Side-chain changes in an antibody Fv modelled against a 4'-phosphopantetheinyl transferase domain-containing protein

The site on this target posed a mixed chemical problem. A short helix and the loop after it presented hydrocarbon side chains, backbone polar groups and a glutamate close together, with arginines, lysines and aromatic rings nearby. An antibody had to cover the nonpolar surface while finding partners for any polar groups it shielded from water. All structures and outcomes here were computed, and none has been checked by experiment.

Target sequence: MIGNDIIDLRQAMLESNWRRKGYLDKLFSTKEQNWILKAKDQTQMVWLLWSMKESAYKIHSRRNNWRAFAPLKLTCQTLEIKGERVTGNVQCENITFFTQSMLSQHFIHTVATEQYPLPTIKVSISSYNPMDPSYRNTDPATVSHHGRYLALAYL

Starting Fv: VH: EVQLVESGGGLVQPGGSLRLSCAASGFTFDDYRMHWVRQAPGKGLEWVGWINPDNGDTNYADSVKGRFTISADTSKNTAYLQMNSLRAEDTAVYYCARQEEAPYPSPNAKIALDYWGQGTLVTVSS VL: DIQMTQSPSSLSASVGDRVTITCRASQDIYNNLAWYQQKPGKAPKLLIYSASSLESGVPSRFSGSGSGTDFTLTISSLQPEDFATYYCQQTYDLPFTFGQGTKVEIK

A model of the two together, with the target as the first chain:
Amino acid sequence: MIGNDIIDLRQAMLESNWRRKGYLDKLFSTKEQNWILKAKDQTQMVWLLWSMKESAYKIHSRRNNWRAFAPLKLTCQTLEIKGERVTGNVQCENITFFTQSMLSQHFIHTVATEQYPLPTIKVSISSYNPMDPSYRNTDPATVSHHGRYLALAYL
Amino acid sequence: EVQLVESGGGLVQPGGSLRLSCAASGFTFDDYRMHWVRQAPGKGLEWVGWINPDNGDTNYADSVKGRFTISADTSKNTAYLQMNSLRAEDTAVYYCARQEEAPYPSPNAKIALDYWGQGTLVTVSS
Amino acid sequence: DIQMTQSPSSLSASVGDRVTITCRASQDIYNNLAWYQQKPGKAPKLLIYSASSLESGVPSRFSGSGSGTDFTLTISSLQPEDFATYYCQQTYDLPFTFGQGTKVEIK
Repeated sequence: MIGNDIIDLRQAMLESNWRRKGYLDKLFSTKEQNWILKAKDQTQMVWLLWSMKESAYKIHSRRNNWRAFAPLKLTCQTLEIKGERVTGNVQCENITFFTQSMLSQHFIHTVATEQYPLPTIKVSISSYNPMDPSYRNTDPATVSHHGRYLALAYL
Repeated sequence: EVQLVESGGGLVQPGGSLRLSCAASGFTFDDYRMHWVRQAPGKGLEWVGWINPDNGDTNYADSVKGRFTISADTSKNTAYLQMNSLRAEDTAVYYCARQEEAPYPSPNAKIALDYWGQGTLVTVSS
Repeated sequence: DIQMTQSPSSLSASVGDRVTITCRASQDIYNNLAWYQQKPGKAPKLLIYSASSLESGVPSRFSGSGSGTDFTLTISSLQPEDFATYYCQQTYDLPFTFGQGTKVEIK
């Protein structure tokens, strides 16, 4: 199983304010908060870590019929950043989810898997056209959209 | 009790300046995004811009960008709209309104102006 | 900019009537739509957010429906205090554009 999450960075700015008092404490561990506070682009780090949690949650909720999203139970453990690409993992209970992310000025996209080493995953990121559902006919393993962006992932 | 009270409207000549205030009470000011919306006489509503009082981040409609500045003073629970280089087409009732901030990005996040002040009239005329 | 088109621009109705107002977005805005009521000389008042969620303190005779590009505000049994102008607003992308308004008048 794989899960994904795409975040339109402009849309995220319209919806939420991660700098609000108490925000980081509700969603992120002390280690994760330290990564955010020390990052050159703090907003990018916030949404990278969030997309990792969301991608892992998609897999975990299907397996365990989990109805309540509890971000503090999904802990990002490692990050390896190489330019615009990031690999890492998310720990939840006794399960490890492995992630790969693409960073840009406009969006962040993360794919999570249960498999290690990471399988070959084909990713397509395009403009979301809400009037055109034809992307579903390509049979993607997981789909995410936010704001202006549609992200498809294939095994 | 939530209150938003605009003040500072009046008559001003083209090219002039005016500063509007929006005094807030009855809620945690820093937890809300503050918006300015205007309505020309007999016309519909037009979004002007917003501010996050917590950190001072702002955004503006293209029609006012470079001429208008939104600011906030959290110690006074007040947002401000500084209007410079005023034009006849800026004639309107100016409302402030608040938006509750979502906890995280989501396709289902609420964005709405859940409380509005009474408005203050700005008339730009020779 | 996302254009919001309301229909009709005005209507006349009697107390007790069912009233339907429509709003169409120029692109998919999902459920990012709010409805406001404005009486003459007064500020707008939020009725509906997220297309169909009723704001606290708003009477249950108001309801919203739709997603994507086509949205509807319904007043199930019009009351005397409901004669006003109604605006939709998209909150999907900046600027947060409004419809031109629908005036509901007493018949």

Residues were numbered sequentially along each chain, with antibody residues marked heavy or light. Each candidate was built on, and compared with, the best design so far, called the template.

The first candidate had glutamine in place of heavy Asn55, a CDR-H2 residue that lay against target Arg19. Predicted binding was improved, and the change was kept. Glutamine preserved that contact and added a hydrogen bond to the Arg19 backbone, probably because its extra methylene brought the amide within reach.

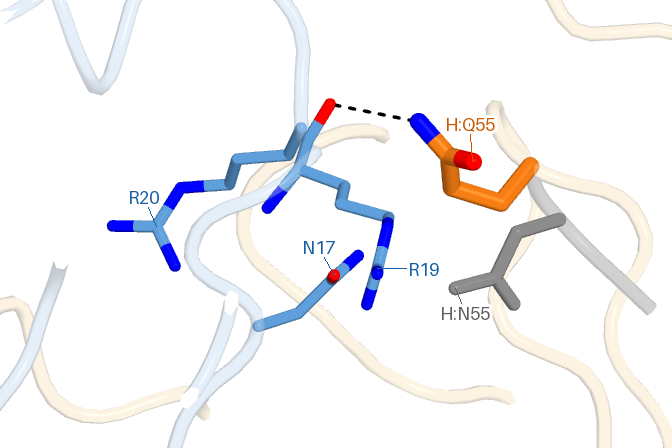
Glutamine in place of heavy Asn55 near target Asn17, Arg19 and Arg20, with the old side chain gray, the new one orange and the target blue. Throughout, dashed lines are the polar contacts of just the one model drawn; the text follows the consensus of the predictions, so the two can differ.

Phenylalanine was then put in place of both heavy Pro103, whose backbone hydrogen-bonded to target Tyr23, and light Tyr92, which rested on target Arg10 and Arg148. The modelled interaction got stronger, and both changes entered the template. Heavy Phe103 kept the backbone bond and packed against target Arg20, Tyr23 and Lys26, while light Phe92 kept its neighbors and gained a backbone bond to Arg10. The added packing may have outweighed the loss of a salt bridge between heavy Asp31 and target Arg20, but neither change could be credited alone.

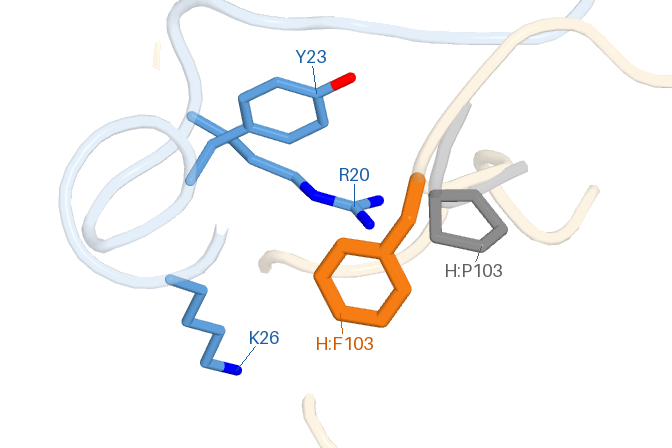
Phenylalanine in place of heavy Pro103, with target Arg20, Tyr23 and Lys26.

Another candidate carried lysine in place of light Asn32, which hydrogen-bonded to target Gln11 from CDR-L1. Predicted binding was essentially unchanged, so the asparagine stayed. Lysine formed a salt bridge with target Glu15 instead, and light Phe92 shifted from target Arg10 to Gln11. One polar contact seemed simply to have been traded for another.

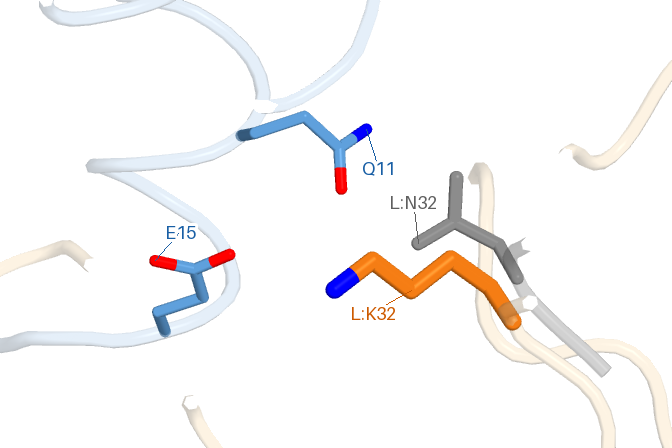
Lysine in place of light Asn32, with target Gln11 and Glu15.

Valine in place of heavy Gln99 was combined with tyrosine in place of heavy Ile111. In CDR-H3, the glutamine had hydrogen-bonded to the backbone of target Leu14, and the isoleucine had touched target Leu14 and Glu15. This pair came out far behind in the prediction and was dropped. No reliable binding arrangement emerged, so contacts could not be examined. Valine cannot make the side-chain bond, and tyrosine may have been too bulky.

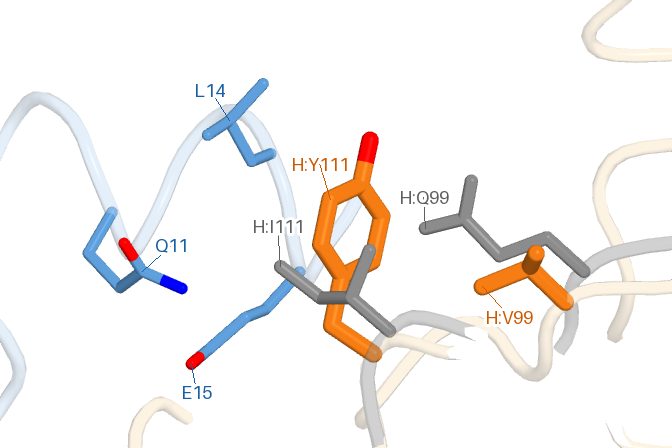
Valine in place of heavy Gln99 and tyrosine in place of heavy Ile111, with target Gln11, Leu14 and Glu15.

Tryptophan was tried in place of both heavy Phe103, which lay against target Arg20, Tyr23 and Lys26, and heavy Tyr104, which touched target Trp50. The changes were predicted to be tolerated, without advantage, and the template stood. Heavy Trp103 reproduced the old contacts, and heavy Trp104 also reached target Leu27 and Phe69. There was apparently room for larger rings but little reward for filling it.

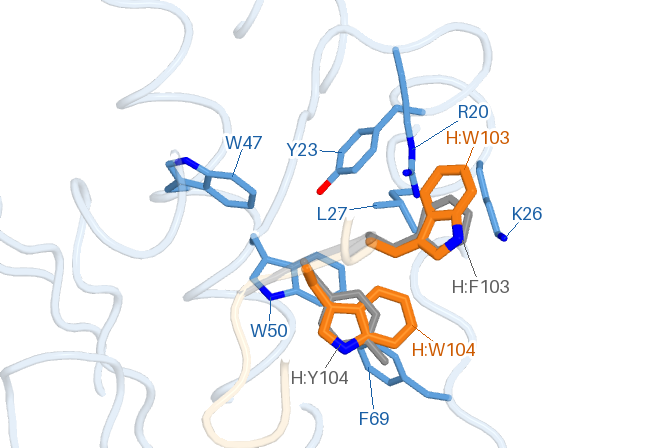
Tryptophan in place of heavy Phe103 and Tyr104, with target Arg20, Tyr23, Lys26, Leu27, Trp47, Trp50 and Phe69.

The next change was tyrosine in place of light Asn31, which only grazed target Pro130. It was predicted to be advantageous and was carried forward. The ring packed against target Tyr128 and Gly147, the residue hydrogen-bonded to the Gly147 backbone, and heavy Asp31 regained its salt bridge. Glycine leaves the main chain exposed, which likely suited a flat ring with a polar tip.

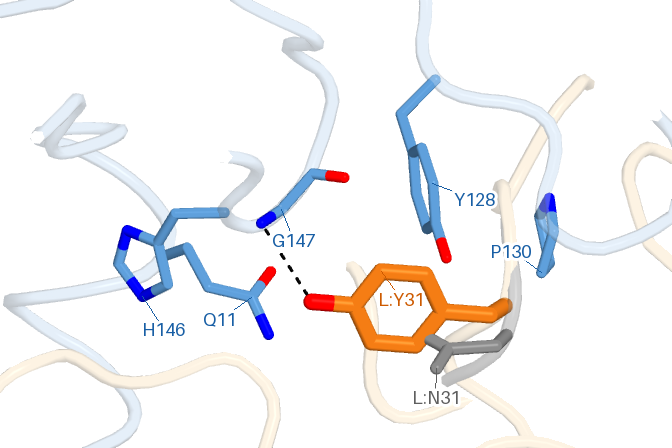
Tyrosine in place of light Asn31, with target Gln11, Tyr128, Pro130, His146 and Gly147.

Serine was put in place of heavy Asp30, a CDR-H1 residue in marginal contact with target Arg20. The prediction was about level, and aspartate was retained. Serine made equally little contact. Neighboring heavy Asp31 lost its salt bridge to target Arg20, suggesting that this ion pair contributed little.

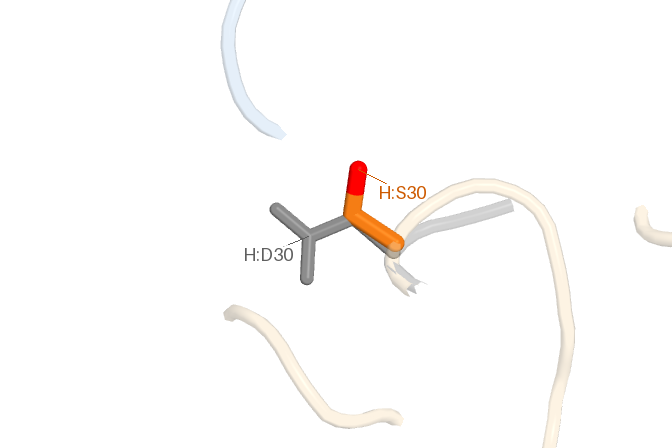
Serine in place of heavy Asp30, with no target residue near enough to be drawn.

One candidate paired methionine in place of heavy Tyr104, then touching target Leu27 and Trp50, with serine in place of heavy Ile111, which covered target Leu14 and Glu15. The modelled interaction got weaker, and neither change was kept. Methionine still found target Trp50 and reached Phe69, but serine scarcely met the helix, and light Leu94 lost contact with target Leu14. Poorer burial of that leucine was a plausible cause, although the changes were not separated.

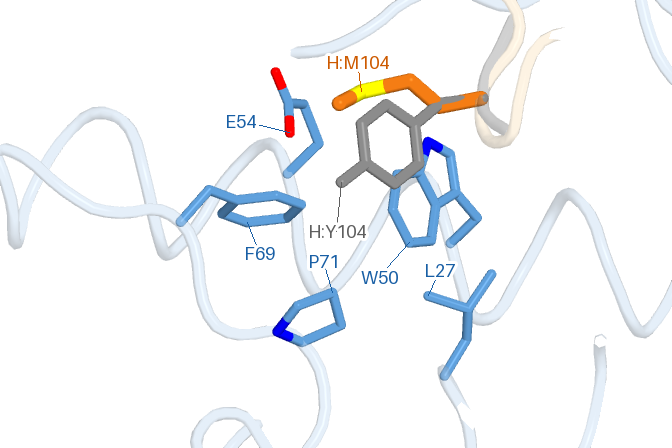
Methionine in place of heavy Tyr104, with target Leu27, Trp50, Glu54, Phe69 and Pro71.

Tryptophan in place of heavy Arg33 came with asparagine in place of heavy Pro107. The arginine had hydrogen-bonded to the backbone of target Met13, Leu14 and Ser16, and the proline had rested on target His145. Predicted binding was greatly reduced, and the template was left alone. Tryptophan packed against target Leu14, Glu15 and Ser16 without those bonds, while asparagine gained hydrogen bonds to His145. Arginine can donate to several carbonyls at a helix end, a role the indole probably could not fill; removing proline may also have loosened CDR-H3.

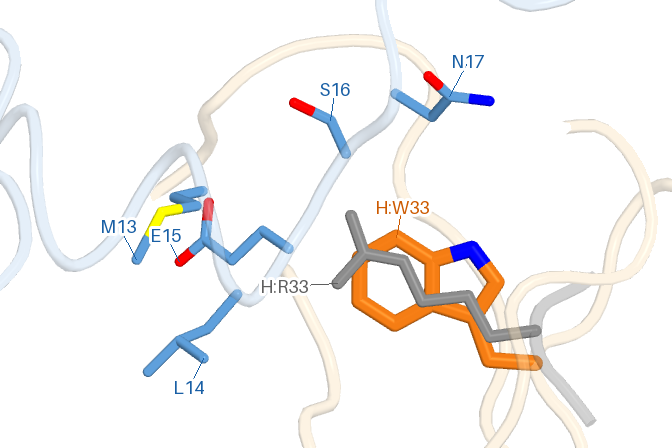
Tryptophan in place of heavy Arg33, with target Met13, Leu14, Glu15, Ser16 and Asn17.

Tyrosine was next placed in place of heavy Asp31, the salt-bridge partner of target Arg20. The candidate came out roughly even in the prediction and was not adopted. Tyrosine lay against Arg20 and hydrogen-bonded to target Lys26, while heavy Gln55 and Glu101 lost bonds to target Asn17 and Arg20, respectively. Gains and losses appeared to cancel.

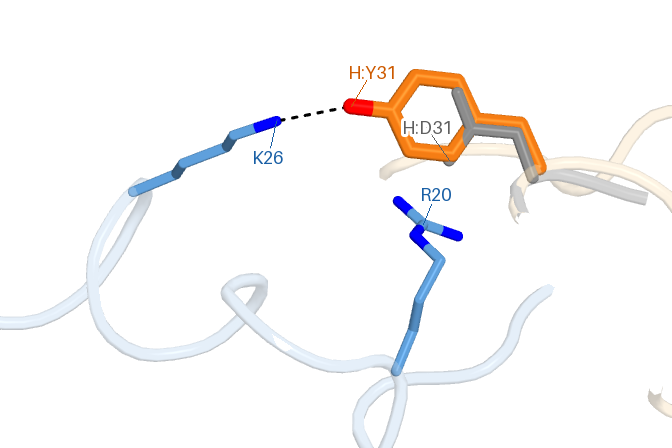
Tyrosine in place of heavy Asp31, with target Arg20 and Lys26.

A further candidate had tyrosine in place of heavy Ser106, whose backbone hydrogen-bonded to target Glu15 and His146, and valine in place of light Asn32, the partner of target Gln11. The combination was predicted to be severely damaging and was discarded. Both new residues made only glancing contact, their predecessors' bonds were gone, and heavy Pro105 left target Ala12. The large ring may have displaced the loop backbone, but valine's inability to make a polar contact could also have contributed.

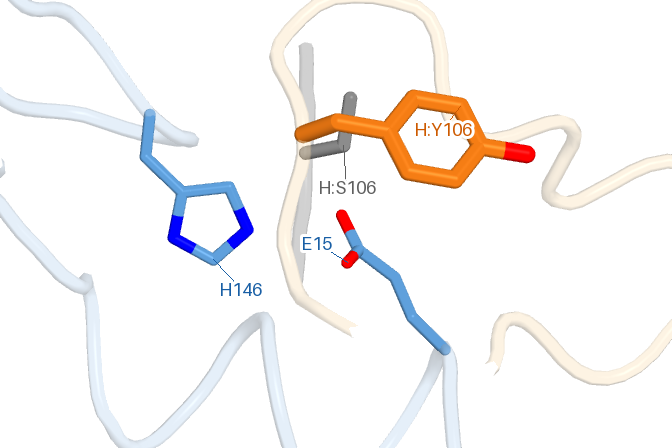
Tyrosine in place of heavy Ser106, with target Glu15 and His146.

Serine in place of heavy Gln99 altered the residue that hydrogen-bonded to the backbone of target Leu14. Predicted binding was reduced, so glutamine remained. Serine made no lasting contact with the target, and light Leu94 again lost target Leu14. The position seemed to need both length and polarity, consistent with the earlier candidate containing valine there.

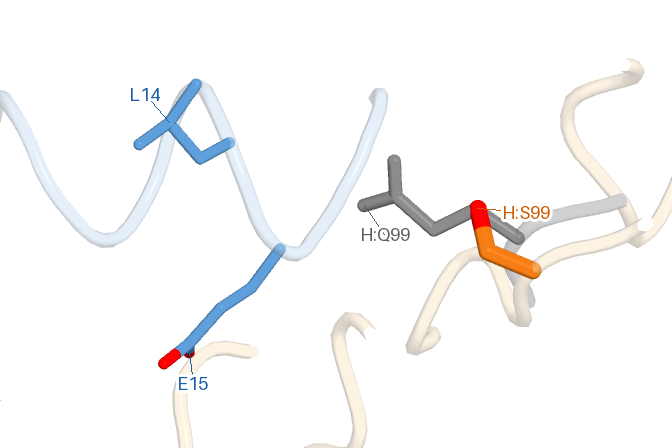
Serine in place of heavy Gln99, with target Leu14 and Glu15.

Leucine in place of heavy Asp54 was tested alongside tyrosine in place of light Thr91. The aspartate had touched target Arg20 and hydrogen-bonded to the backbone of target Lys21, whereas the threonine only brushed target Leu14. The modelled interaction got much weaker, and the pair was set aside. Leucine kept the Arg20 contact but not the bond, tyrosine gained nothing, and light Leu94 came away from target Leu14. Losing an acid beside a basic loop, or crowding near Leu14, might have been responsible, though the contacts did not fully explain so large a drop.

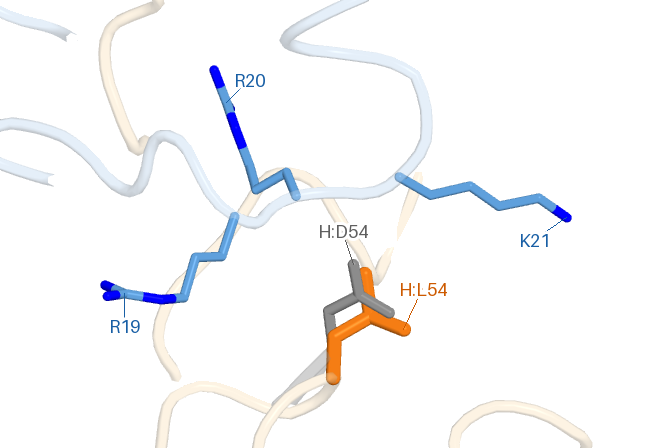
Leucine in place of heavy Asp54, with target Arg19, Arg20 and Lys21.

Tyrosine in place of heavy Phe103, then against target Arg20 and Tyr23, was combined with valine in place of heavy Tyr104, which touched target Leu27 and Trp50. Predicted binding showed no real change, and the template was kept. Heavy Tyr103 held the backbone bond to target Tyr23 and extended to Lys26 and Leu27, while valine touched only target Trp50. Either heavy position 104 did not need a ring, or its neighbor compensated.

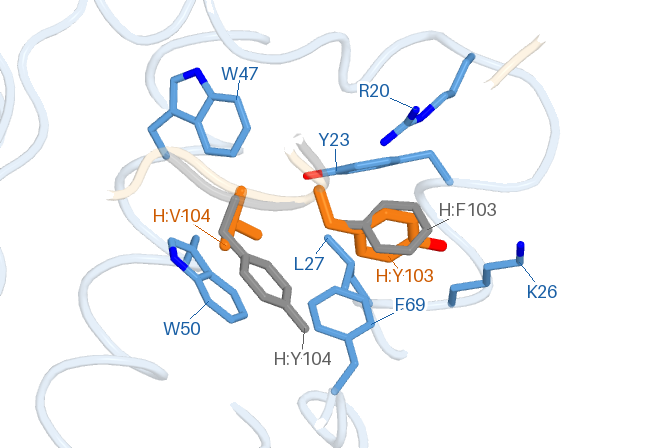
Tyrosine in place of heavy Phe103 and valine in place of heavy Tyr104, with target Arg20, Tyr23, Lys26, Leu27, Trp47, Trp50 and Phe69.

Histidine was put in place of light Tyr31, which packed against target Tyr128 and Gly147 and bonded to the Gly147 backbone. It came out behind in the prediction, and tyrosine stayed. Histidine touched both residues and target Pro130 but lacked the hydrogen bond, and heavy Pro105 and Ser106 lost contacts with the target helix. Like asparagine, it was probably too short to make the bond.

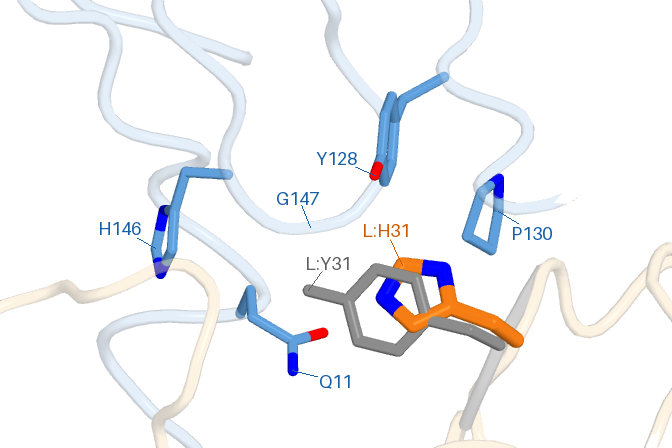
Histidine in place of light Tyr31, with target Gln11, Tyr128, Pro130, His146 and Gly147.

Tyrosine in place of heavy Glu101 was paired with glutamate in place of heavy Phe103. Glu101 had hydrogen-bonded to target Asn17 and Arg20 and formed a salt bridge with the latter, while Phe103 had lain against Arg20 and Tyr23. Predicted binding was improved, and both changes were adopted. Heavy Tyr101 packed along target Ser16, Asn17 and Arg20 and still bonded to Asn17. Heavy Glu103 kept the backbone bond to target Tyr23 and formed a salt bridge with Lys26. Exchanging the positions of ring and acid may have given each a better partner, though their contributions were not isolated.

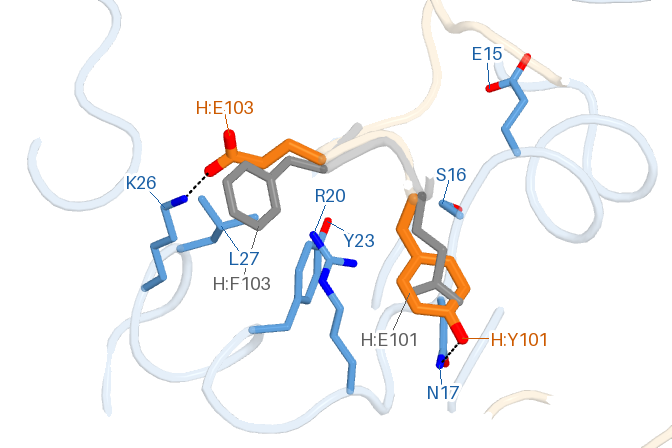
Tyrosine in place of heavy Glu101 and glutamate in place of heavy Phe103, with target Glu15, Ser16, Asn17, Arg20, Tyr23, Lys26 and Leu27.

That candidate was the best overall, with a confidently modelled interface and predicted binding far better than at the start. It differed from the starting Fv by heavy Gln55, Tyr101 and Glu103 and light Tyr31 and Phe92.

Final Fv: VH: EVQLVESGGGLVQPGGSLRLSCAASGFTFDDYRMHWVRQAPGKGLEWVGWINPDQGDTNYADSVKGRFTISADTSKNTAYLQMNSLRAEDTAVYYCARQEYAEYPSPNAKIALDYWGQGTLVTVSS VL: DIQMTQSPSSLSASVGDRVTITCRASQDIYYNLAWYQQKPGKAPKLLIYSASSLESGVPSRFSGSGSGTDFTLTISSLQPEDFATYYCQQTFDLPFTFGQGTKVEIK

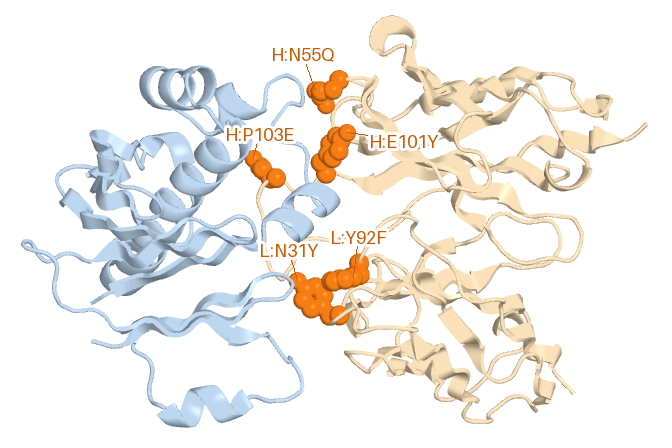
The final complex, with the target pale blue, the Fv pale orange and side chains that differ from the start as orange spheres.

Overall, the predictions favored enclosing target Leu14 with hydrophobic side chains (heavy Trp50 and Ile111, light Leu94 and Phe96) while long polar ones, heavy Arg33 and Gln99, satisfied the nearby target backbone. Around that center, they favored glutamine at heavy 55 and tyrosine at light 31, each able to reach another backbone group. Tyrosine at heavy 101 with glutamate at heavy 103 suited the stretch from target Ser16 to Lys26. Heavy Pro105 sat among target Ile7, Ala12, Trp47 and His146, although it was never varied.

Heavy positions 30, 31 and 104 appeared permissive, and extra aromatic bulk or a new salt bridge did not by itself ensure a predicted gain. The predictions argued against shortening heavy Gln99 or light Tyr31. On the less direct evidence of paired changes, they also favored keeping heavy Arg33, Asp54, Ser106 and Ile111 and a polar residue at light 32, and avoiding large rings or nonpolar replacements wherever these would cost a hydrogen bond involving the backbone.